Student: The target is an S-protein homolog from Malvoideae, possibly a single domain of it: MLVGNHKFIGFTFLITFRLLSFSIRSSAFLDSIFPTVTVTLINEASHSVYLKCGFDEGGEYKGLQKMEPGDSITWSFVELIFPLRWCYVHIDEETYGAFWAFTVFLQCHDCKWIIRDDGAYHFNHFYDVWKKTRLFFQY

The starting minibinder is: MSKELKFFSKFINELMEEFMEENPDKPLTSEEKEKIKKKFKKMKKKFLKKFPSSNPKKVEKDFSDAFEIIIDGLQEFREQQKKR

Predicted starting complex, target first:
């Protein structure tokens, strides 16, 4: 995250990014320069739920997956600029929709989510509590 | 649904880029909130034109909910940056 609002600082970061991307040829080298974010989602609901997570323009993570109680999924990505990651969850006939499984607002590199009977919850490090997210695009 | 989410996600990324880089440790002003609200209103119109089979009332709810999430998130993020 950039500190300050000087155009010069932003321009310097862009030039640095271009030089680094030219010399980077493997994911291991990328991991040594930019932080890796890991997102873990666990089904703590009393019954099976269905989960699908999407990434940038790169596509979707495996399509719709059935998760039994206690099942978890974990995926990772390199934190570049402002990554946004979607998940869609179907818990029951009345509780389903999309949510932001990662935004920079979460301020986590090891981001934890739990699915309950009434929705999806993320662990908020700032307040040390589990916070329920809103579900949208309920079609 | 994937096309709708990708379209909306692009909008949200552009919005976050604009407002996360400016004034990162100052409270969100009324002017900034109104600017974001206008952007949401404009994007809602574009969404309905691009996806005309969408239920307008459900789209209205989705955009309203997303607006509240973004405003709350941006305010919390700036508060947390101040404490760093």
């Amino acid at each position: 995250m950039l500190v300050g609002n000087h155009k010069f600082i932003g321009f310097t970061f862009l030039i640095t990014f271009r030089l680094l991307s030219f010399s980077i040829r493997s994911s291991a080298f990328l991991d040594s320069i930019f932080p890796t974010v890991t997102v873990t989602l666990i089904n703590e609901a009393s019954h099976s739920v269905y989960l699908k997570c999407g990434f940038d323009e790169g596509g979707e993570y495996k399509g719709l997956q059935k998760m039994e109680p206690g099942d978890s999924i974990t995926w990772s990505f390199v934190e570049l600029i402002f990554p946004l990651r979607w998940c869609y969850v179907h818990i029951d006939e009345e509780t389903y929709g999309a949510f932001w499984a990662f935004t920079v607002f979460l301020q986590c590199h090891d981001c934890k989510w739990i699915i309950r009977d009434d929705g999806a919850y993320h662990f908020n490090h700032f307040y040390d509590v589990w916070k329920k997210t809103r579900l949208f695009f309920q079609y | 649904m994937s096309k709708e989410l990708k379209f909306f996600s692009k909008f949200i990324n552009e919005l976050m880029e604009e407002f996360m880089e400016e004034n990162p440790d100052k409270p969100l002003t009324s002017e900034e909130k109104e600017k974001i609200k206008k952007k949401f209103k404009k994007m809602k119109k574009k969404f309905l034109k691009k996806f005309p089979s969408s239920n307008p009332k459900k789209v209205e709810k989705d955009f309203s909910d997303a607006f509240e999430i973004i405003i709350d998130g941006l305010q919390e993020f700036r508060e947390q940056q101040k404490k760093r």

Tutor: Every structure and binding outcome here is a computed prediction, and none is a measurement.

Student: What comes of I to L at position 70 with E to S at position 79?

Tutor: Predicted binding is reduced, so the starting design remains the reference. In the binder's third helix, I70 only grazes the target's F105 and E79 has no lasting contact. The variant cannot be placed reliably, so contacts offer no explanation.

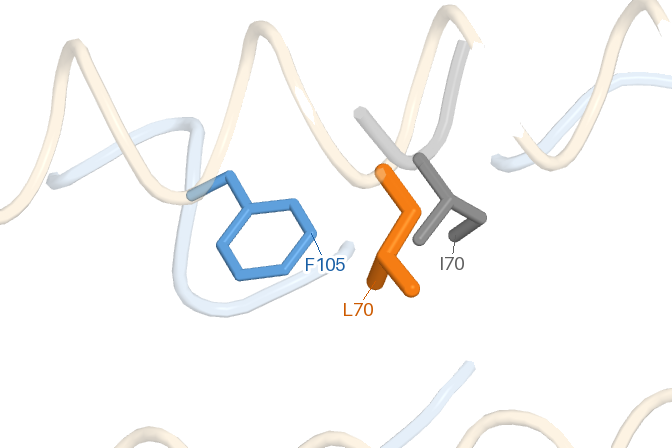
I to L at position 70 near target F105, with the old side chain gray, the new one orange and the target blue. These views use one predicted model apiece and draw its polar contacts as dashes; a bond that most other predictions lack is treated as absent in the text.

Student: And F to M at position 77 with Q to N at position 81?

Tutor: Predicted binding is improved, making this the reference. Late in the third helix, F77 lies against target F105 and Q107, whereas M77 reaches V104 and F105. Flexible methionine may fit that greasy patch well, but position 81 also gives up a faint touch on Q107, so neither substitution gets sole credit.

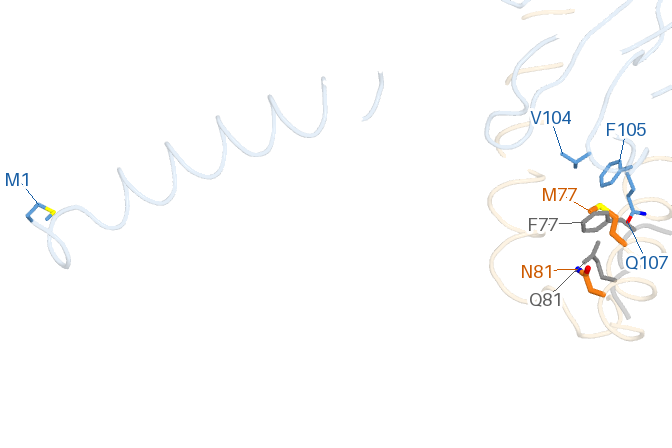
The substitutions at positions 77 and 81, with target V104, F105 and Q107.

Student: Next, I to E at position 69, G to Q at position 73 and M to Y at position 77?

Tutor: Predicted binding is greatly improved, and all three enter the reference. Like isoleucine, E69 rests against target W100, but it adds a hydrogen bond to T133 and a salt bridge with R134. Where glycine hardly reached target F105, Q73 meets F105 and L106 and hydrogen-bonds to T103. Y77 trades target V104 for Q107, keeping F105. The gain plausibly comes from combining packing with polar partners.

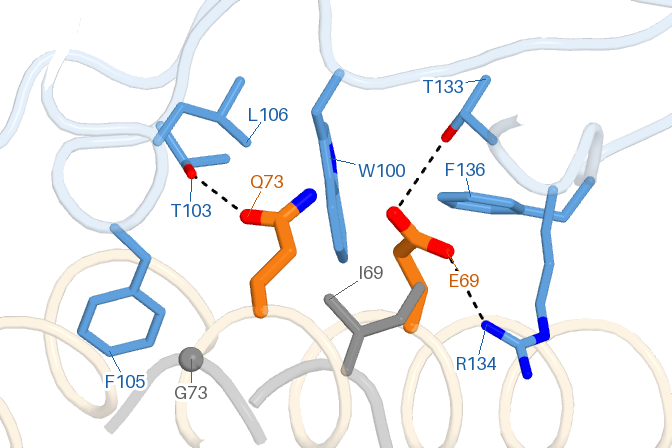
The substitutions at positions 69 and 73, with target W100, T103, F105, T133 and R134.

Student: What about S to D at position 2, S to N at position 9, I to L at position 70 and K to R at position 83?

Tutor: This round improves predicted binding and becomes the reference. In the first helix, position 9 moves its hydrogen bond from target W86 to W100 and gains L84, while nearby binder N13 gains bonds to target D56 and the L84 backbone. R83 settles against target Y127, which lysine only brushed. Position 70 keeps target W100, so leucine is tolerable in this setting. D2 sits near the target's like-charged E60 and may just be a passenger.

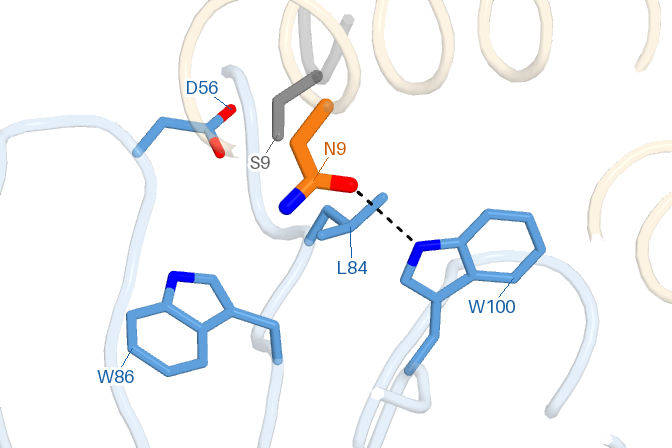
S to N at position 9, with target D56, L84, W86 and W100.

Student: Then D to S at position 2, K to D at position 6, E to K at position 17 and R to Q at position 83?

Tutor: Predicted binding is essentially unchanged, and the reference stays. S2 removes the like-charge pairing, position 6 remains peripheral, K17 bonds to the target's I81 backbone, and position 83 shifts from target Y127 to F126. These sites seem permissive, unless their effects cancel.

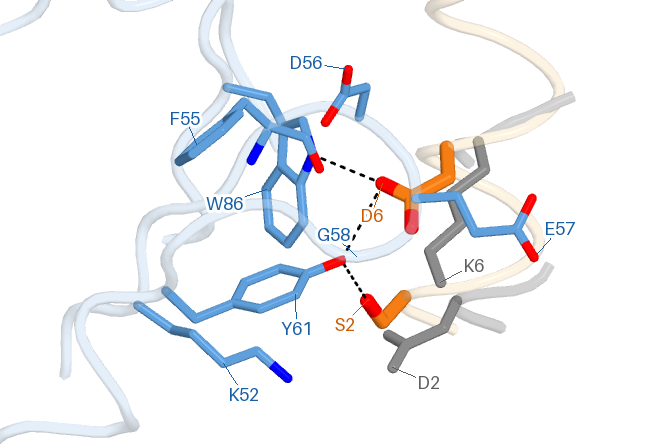
The substitutions at positions 2 and 6, with target F55, D56, G58 and W86.

Student: How about I to Y at position 12, Y to R at position 77 and Q to R at position 80?

Tutor: Predicted binding is sharply reduced. Y12 extends beyond target L84 and W100 to T103 and F105, and both arginines bond to the target's backbone, yet binder N13 loses its hold on the L84 backbone. Perhaps tyrosine crowds the first helix, or arginine suits F105 less than a ring does.

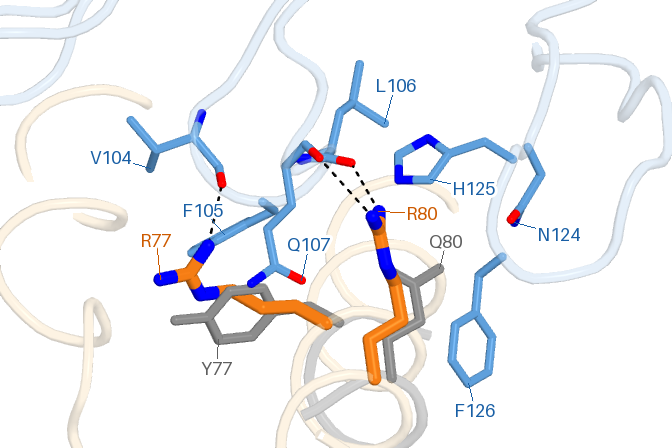
The substitutions at positions 77 and 80, with target V104, F105, L106, Q107 and H125.

Student: And Q to E at position 75 with E to D at position 76?

Tutor: They leave predicted binding about the same and are not kept. Position 75 has no stable partner either way. The shorter D76 loses the hydrogen bond to target N124 but retains the K131 salt bridge, which may be what matters.

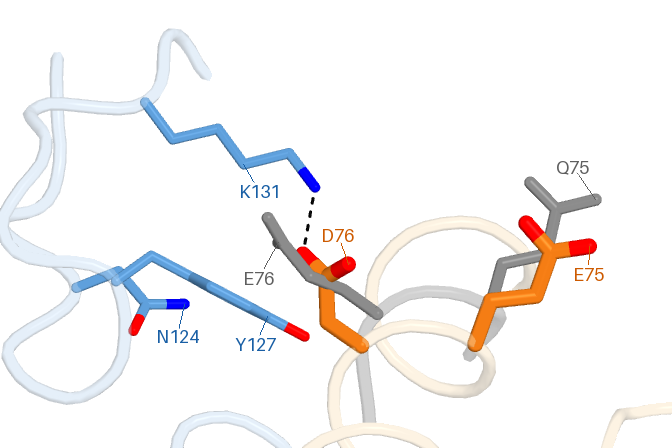
The substitutions at positions 75 and 76, with target N124 and K131.

Student: What of M to L at position 1, M to L at position 20, D to N at position 65 and R to H at position 84?

Tutor: Predicted binding is effectively unchanged, so the reference holds. The leucines preserve hydrophobic contact with target Y139 and V104, adding Y88 and F105. N65 bonds to the target's L135 backbone, while H84 exchanges a bond to target Q107 for contact with F126. The additions bring no evident benefit.

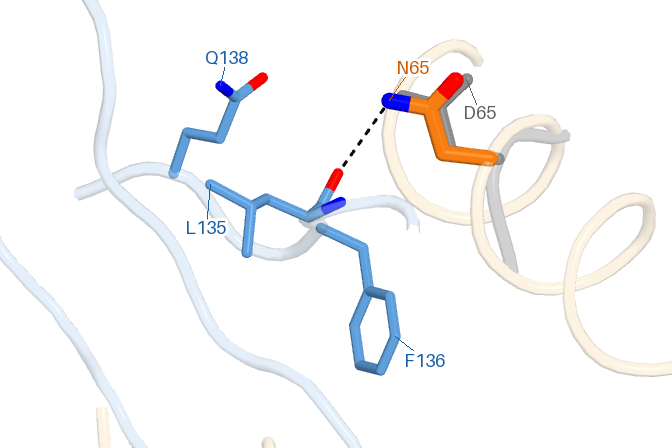
D to N at position 65, with target L135 and F136.

Student: Now K to I at position 6, N to H at position 9, E to K at position 17 and E to Q at position 69?

Tutor: Here predicted binding is reduced. Q69 keeps glutamate's hydrogen bonds but, being neutral, loses the salt bridge to target R134, a likely cost. H9 still bonds to target W100, and I6 and K17 gain contacts, but binder N13 loses its bond to the target's L84 backbone, which could also contribute.

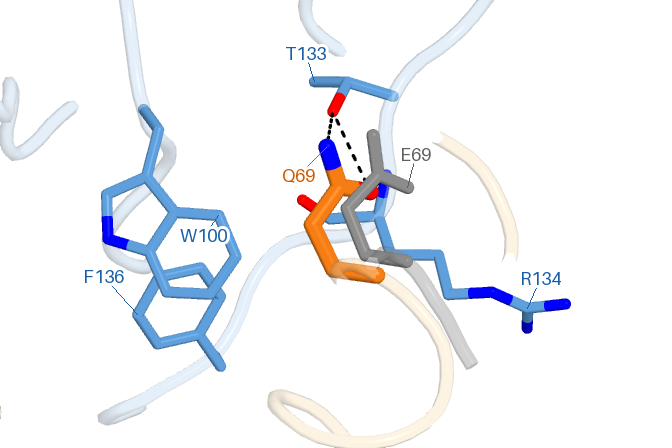
E to Q at position 69, with target W100, T133 and R134.

Student: What follows from D to S at position 62, E to D at position 68, E to D at position 76 and N to F at position 81?

Tutor: Predicted binding hardly changes, and none is carried forward. S62 keeps the bond to the target's F137 backbone, so charge seems dispensable there. D68 and D76 still meet target R134 and K131 respectively, while F81 drops a bond to Q107 at little apparent cost.

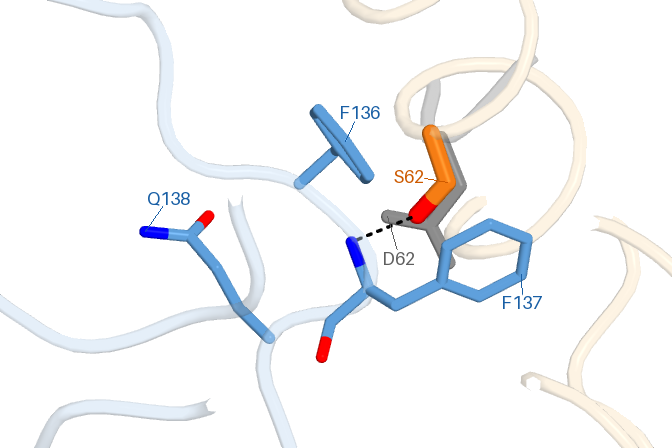
D to S at position 62, with target F136 and F137.

Student: And E to W at position 69 with R to H at position 83?

Tutor: Predicted binding is strongly reduced. Tryptophan spreads over target W100, T103, R134 and F136 but forfeits glutamate's hydrogen bonds and salt bridge, and H83 lets go of target Y127. Bulk seems a poor replacement for polar pairing.

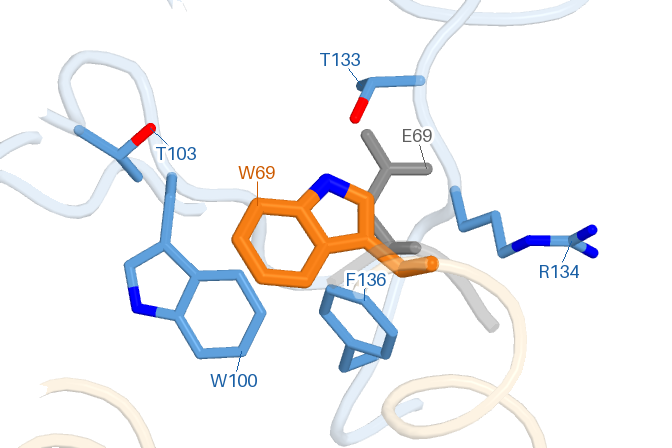
E to W at position 69, with target W100, T103, T133, R134 and F136.

Student: What about M to R at position 1, L to Y at position 74 and E to Y at position 76?

Tutor: These reduce predicted binding. R1 and Y74 keep their target partners, Y139 and F105. Y76 lies against target L106, N124 and F126 but loses the K131 salt bridge. Since aspartate is tolerated there, the missing charge is a reasonable suspect.

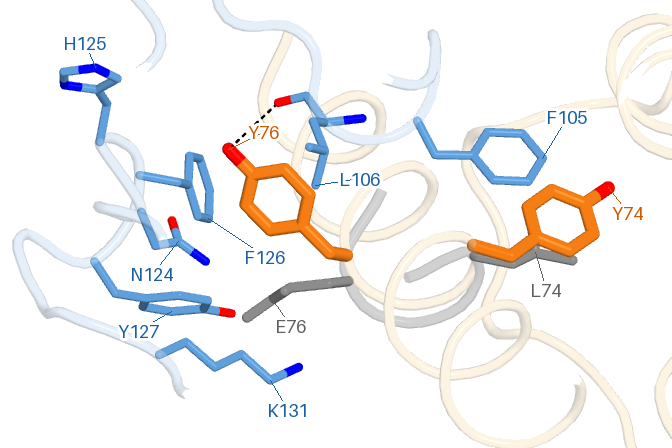
The substitutions at positions 74 and 76, with target F105, L106, N124, F126 and K131.

Student: Then F to W at position 8, E to D at position 69, E to D at position 79 and R to E at position 83?

Tutor: The result is a large reduction in predicted binding. D69 still bonds to target T133 but makes no salt bridge with R134, suggesting that reach matters alongside charge. W8 leaves target F137 for W86, and E83 scarcely meets Y127, so the blame may be shared. Position 79 stays marginal.

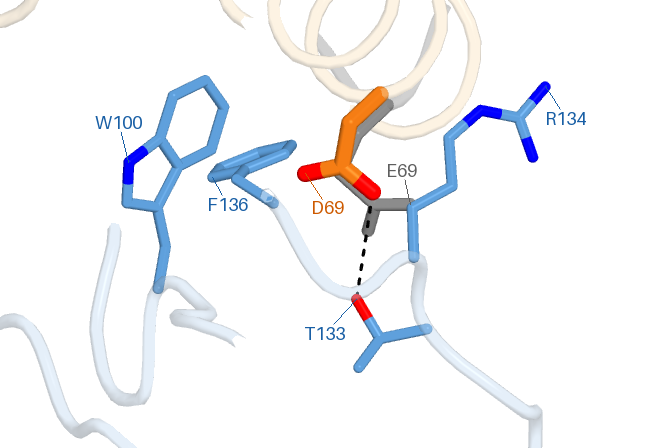
E to D at position 69, with target W100, T133 and R134.

Student: How do K to Q at position 61 and Q to F at position 73 fare?

Tutor: Predicted binding is much reduced. K61 only skimmed target Q138, so position 73 is the likelier cause. Phenylalanine adds contact with target W100 but cannot make glutamine's hydrogen bond to T103.

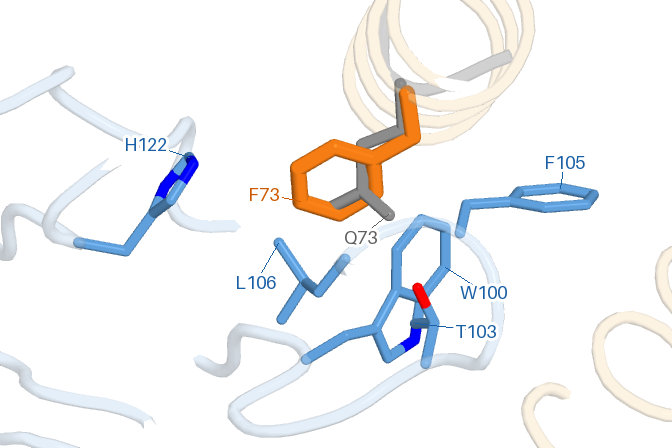
Q to F at position 73, with target W100, T103, F105 and L106.

Student: Next, L to E at position 5, F to S at position 8, F to D at position 47 and R to L at position 84?

Tutor: Predicted binding is heavily reduced, and no dependable complex emerges. In the reference, L5, F8 and the second helix's F47 gather around target F137. Polar replacements probably spoil that hydrophobic cluster and perhaps the binder's fold. Leucine also cannot copy R84's bond to target Q107.

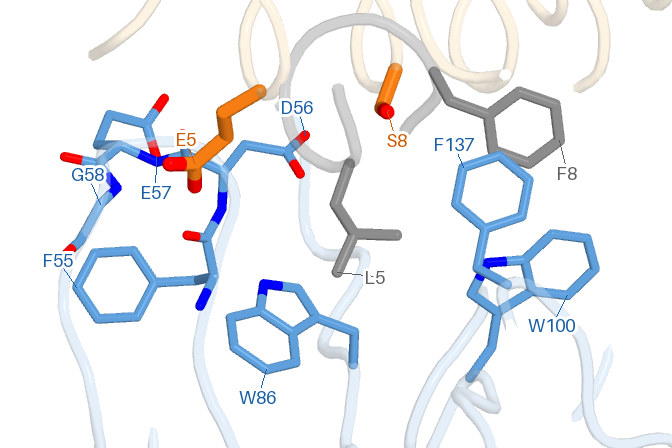
The substitutions at positions 5 and 8, laid onto the reference pose near target W86 and F137.

Student: And N to F at position 9, K to Y at position 10, D to V at position 62 and E to L at position 69?

Tutor: Again predicted binding is greatly reduced. F9, V62 and L69 stay in contact but lose hydrogen bonds to target W100, the F137 backbone and T133 respectively, and the R134 salt bridge goes too. Y10's new bond to target E57 apparently cannot compensate.

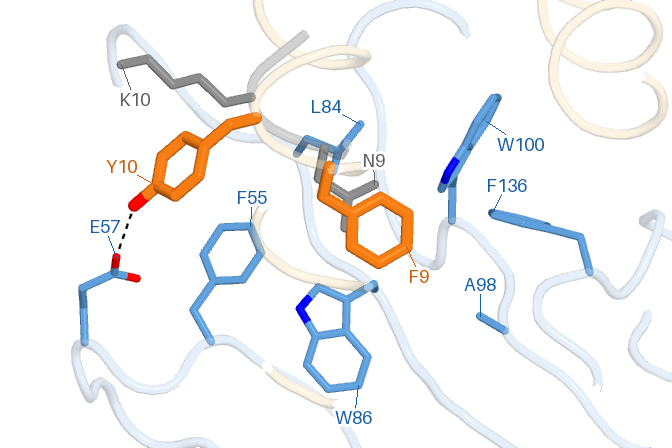
The substitutions at positions 9 and 10, with target E57, L84, W86 and W100.

Student: What about F to W at position 8, F to H at position 63, E to Q at position 68 and Q to H at position 73?

Tutor: A steep reduction in predicted binding follows, with the binder's placement uncertain. In the reference, F8 and, faintly, F63 meet target F137, E68 meets R134, and Q73 bonds to T103. Without trustworthy new contacts, the cause stays open.

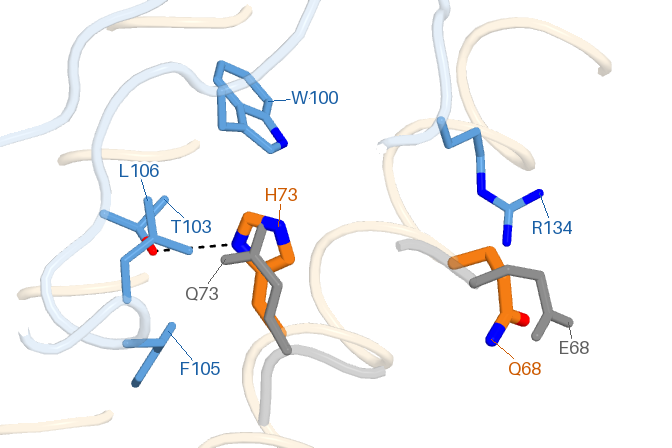
The substitutions at positions 68 and 73, with target T103, F105 and R134.

Student: And Q to R at position 80 with R to K at position 84?

Tutor: Predicted binding is roughly unchanged, so the reference stands. R80 keeps a bond to target Q107 and adds one to the F105 backbone, while K84 loses Q107. This tolerance suggests that the earlier loss involving R80 owes more to Y12 or R77.

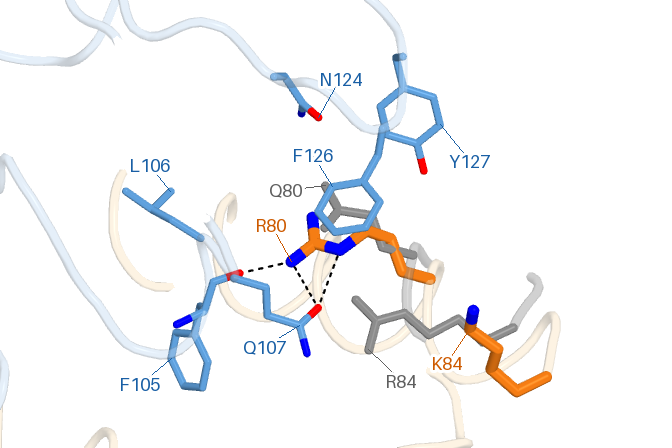
The substitutions at positions 80 and 84, with target F105, Q107 and F126.

Student: What of A to K at position 66, E to K at position 69 and L to V at position 70?

Tutor: Predicted binding is severely reduced, with no credible arrangement of the pair. All three original residues touch target W100. Lysine may be too large for alanine's place beside target F136, and K69 would put positive charge next to R134.

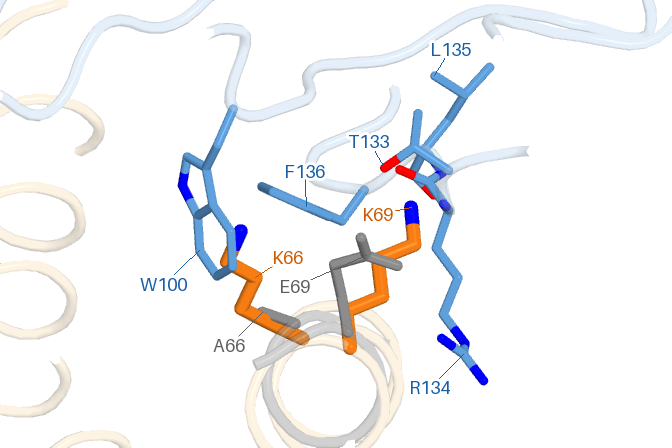
The substitutions at positions 66 and 69, laid onto the reference pose near target W100, R134 and F136.

Student: Which design is best overall, and what does this target want?

Tutor: The reference from round four, whose predicted binding is greatly improved over the start: MDKELKFFNKFINELMEEFMEENPDKPLTSEEKEKIKKKFKKMKKKFLKKFPSSNPKKVEKDFSDAFEELIDQLQEYREQNKRR

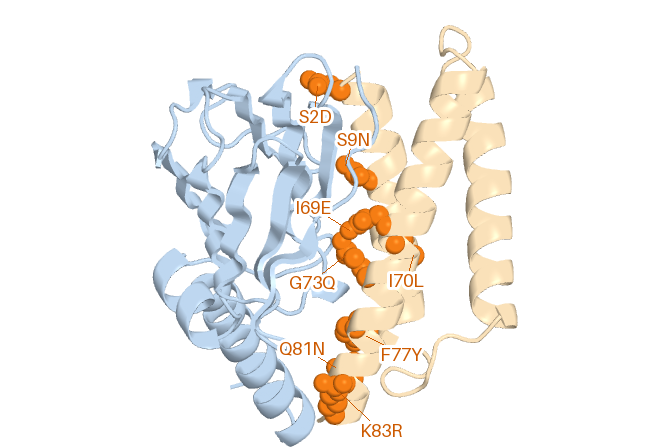
The final complex, with the target pale blue, the binder pale orange and side chains differing from the start as orange spheres.

Tutor: The predictions favor hydrophobic binder residues at 5, 8 and 47 around target F137, and I12, M16, A66 and L70 against target W100, with Y77 beside F105. Among these they favor well-placed polar groups: binder E69 pairing with target T133 and R134, Q73 with T103, N9 with W100, N13 with the L84 backbone, an acid at 76 with K131, and aspartate or serine at 62 with the F137 backbone. Since substitutions come in groups, these individual roles are inferences. The predictions argue against shortening, neutralizing or reversing the charge of E69, putting polar residues in the hydrophobic cluster, and trading hydrogen bonds for bulk.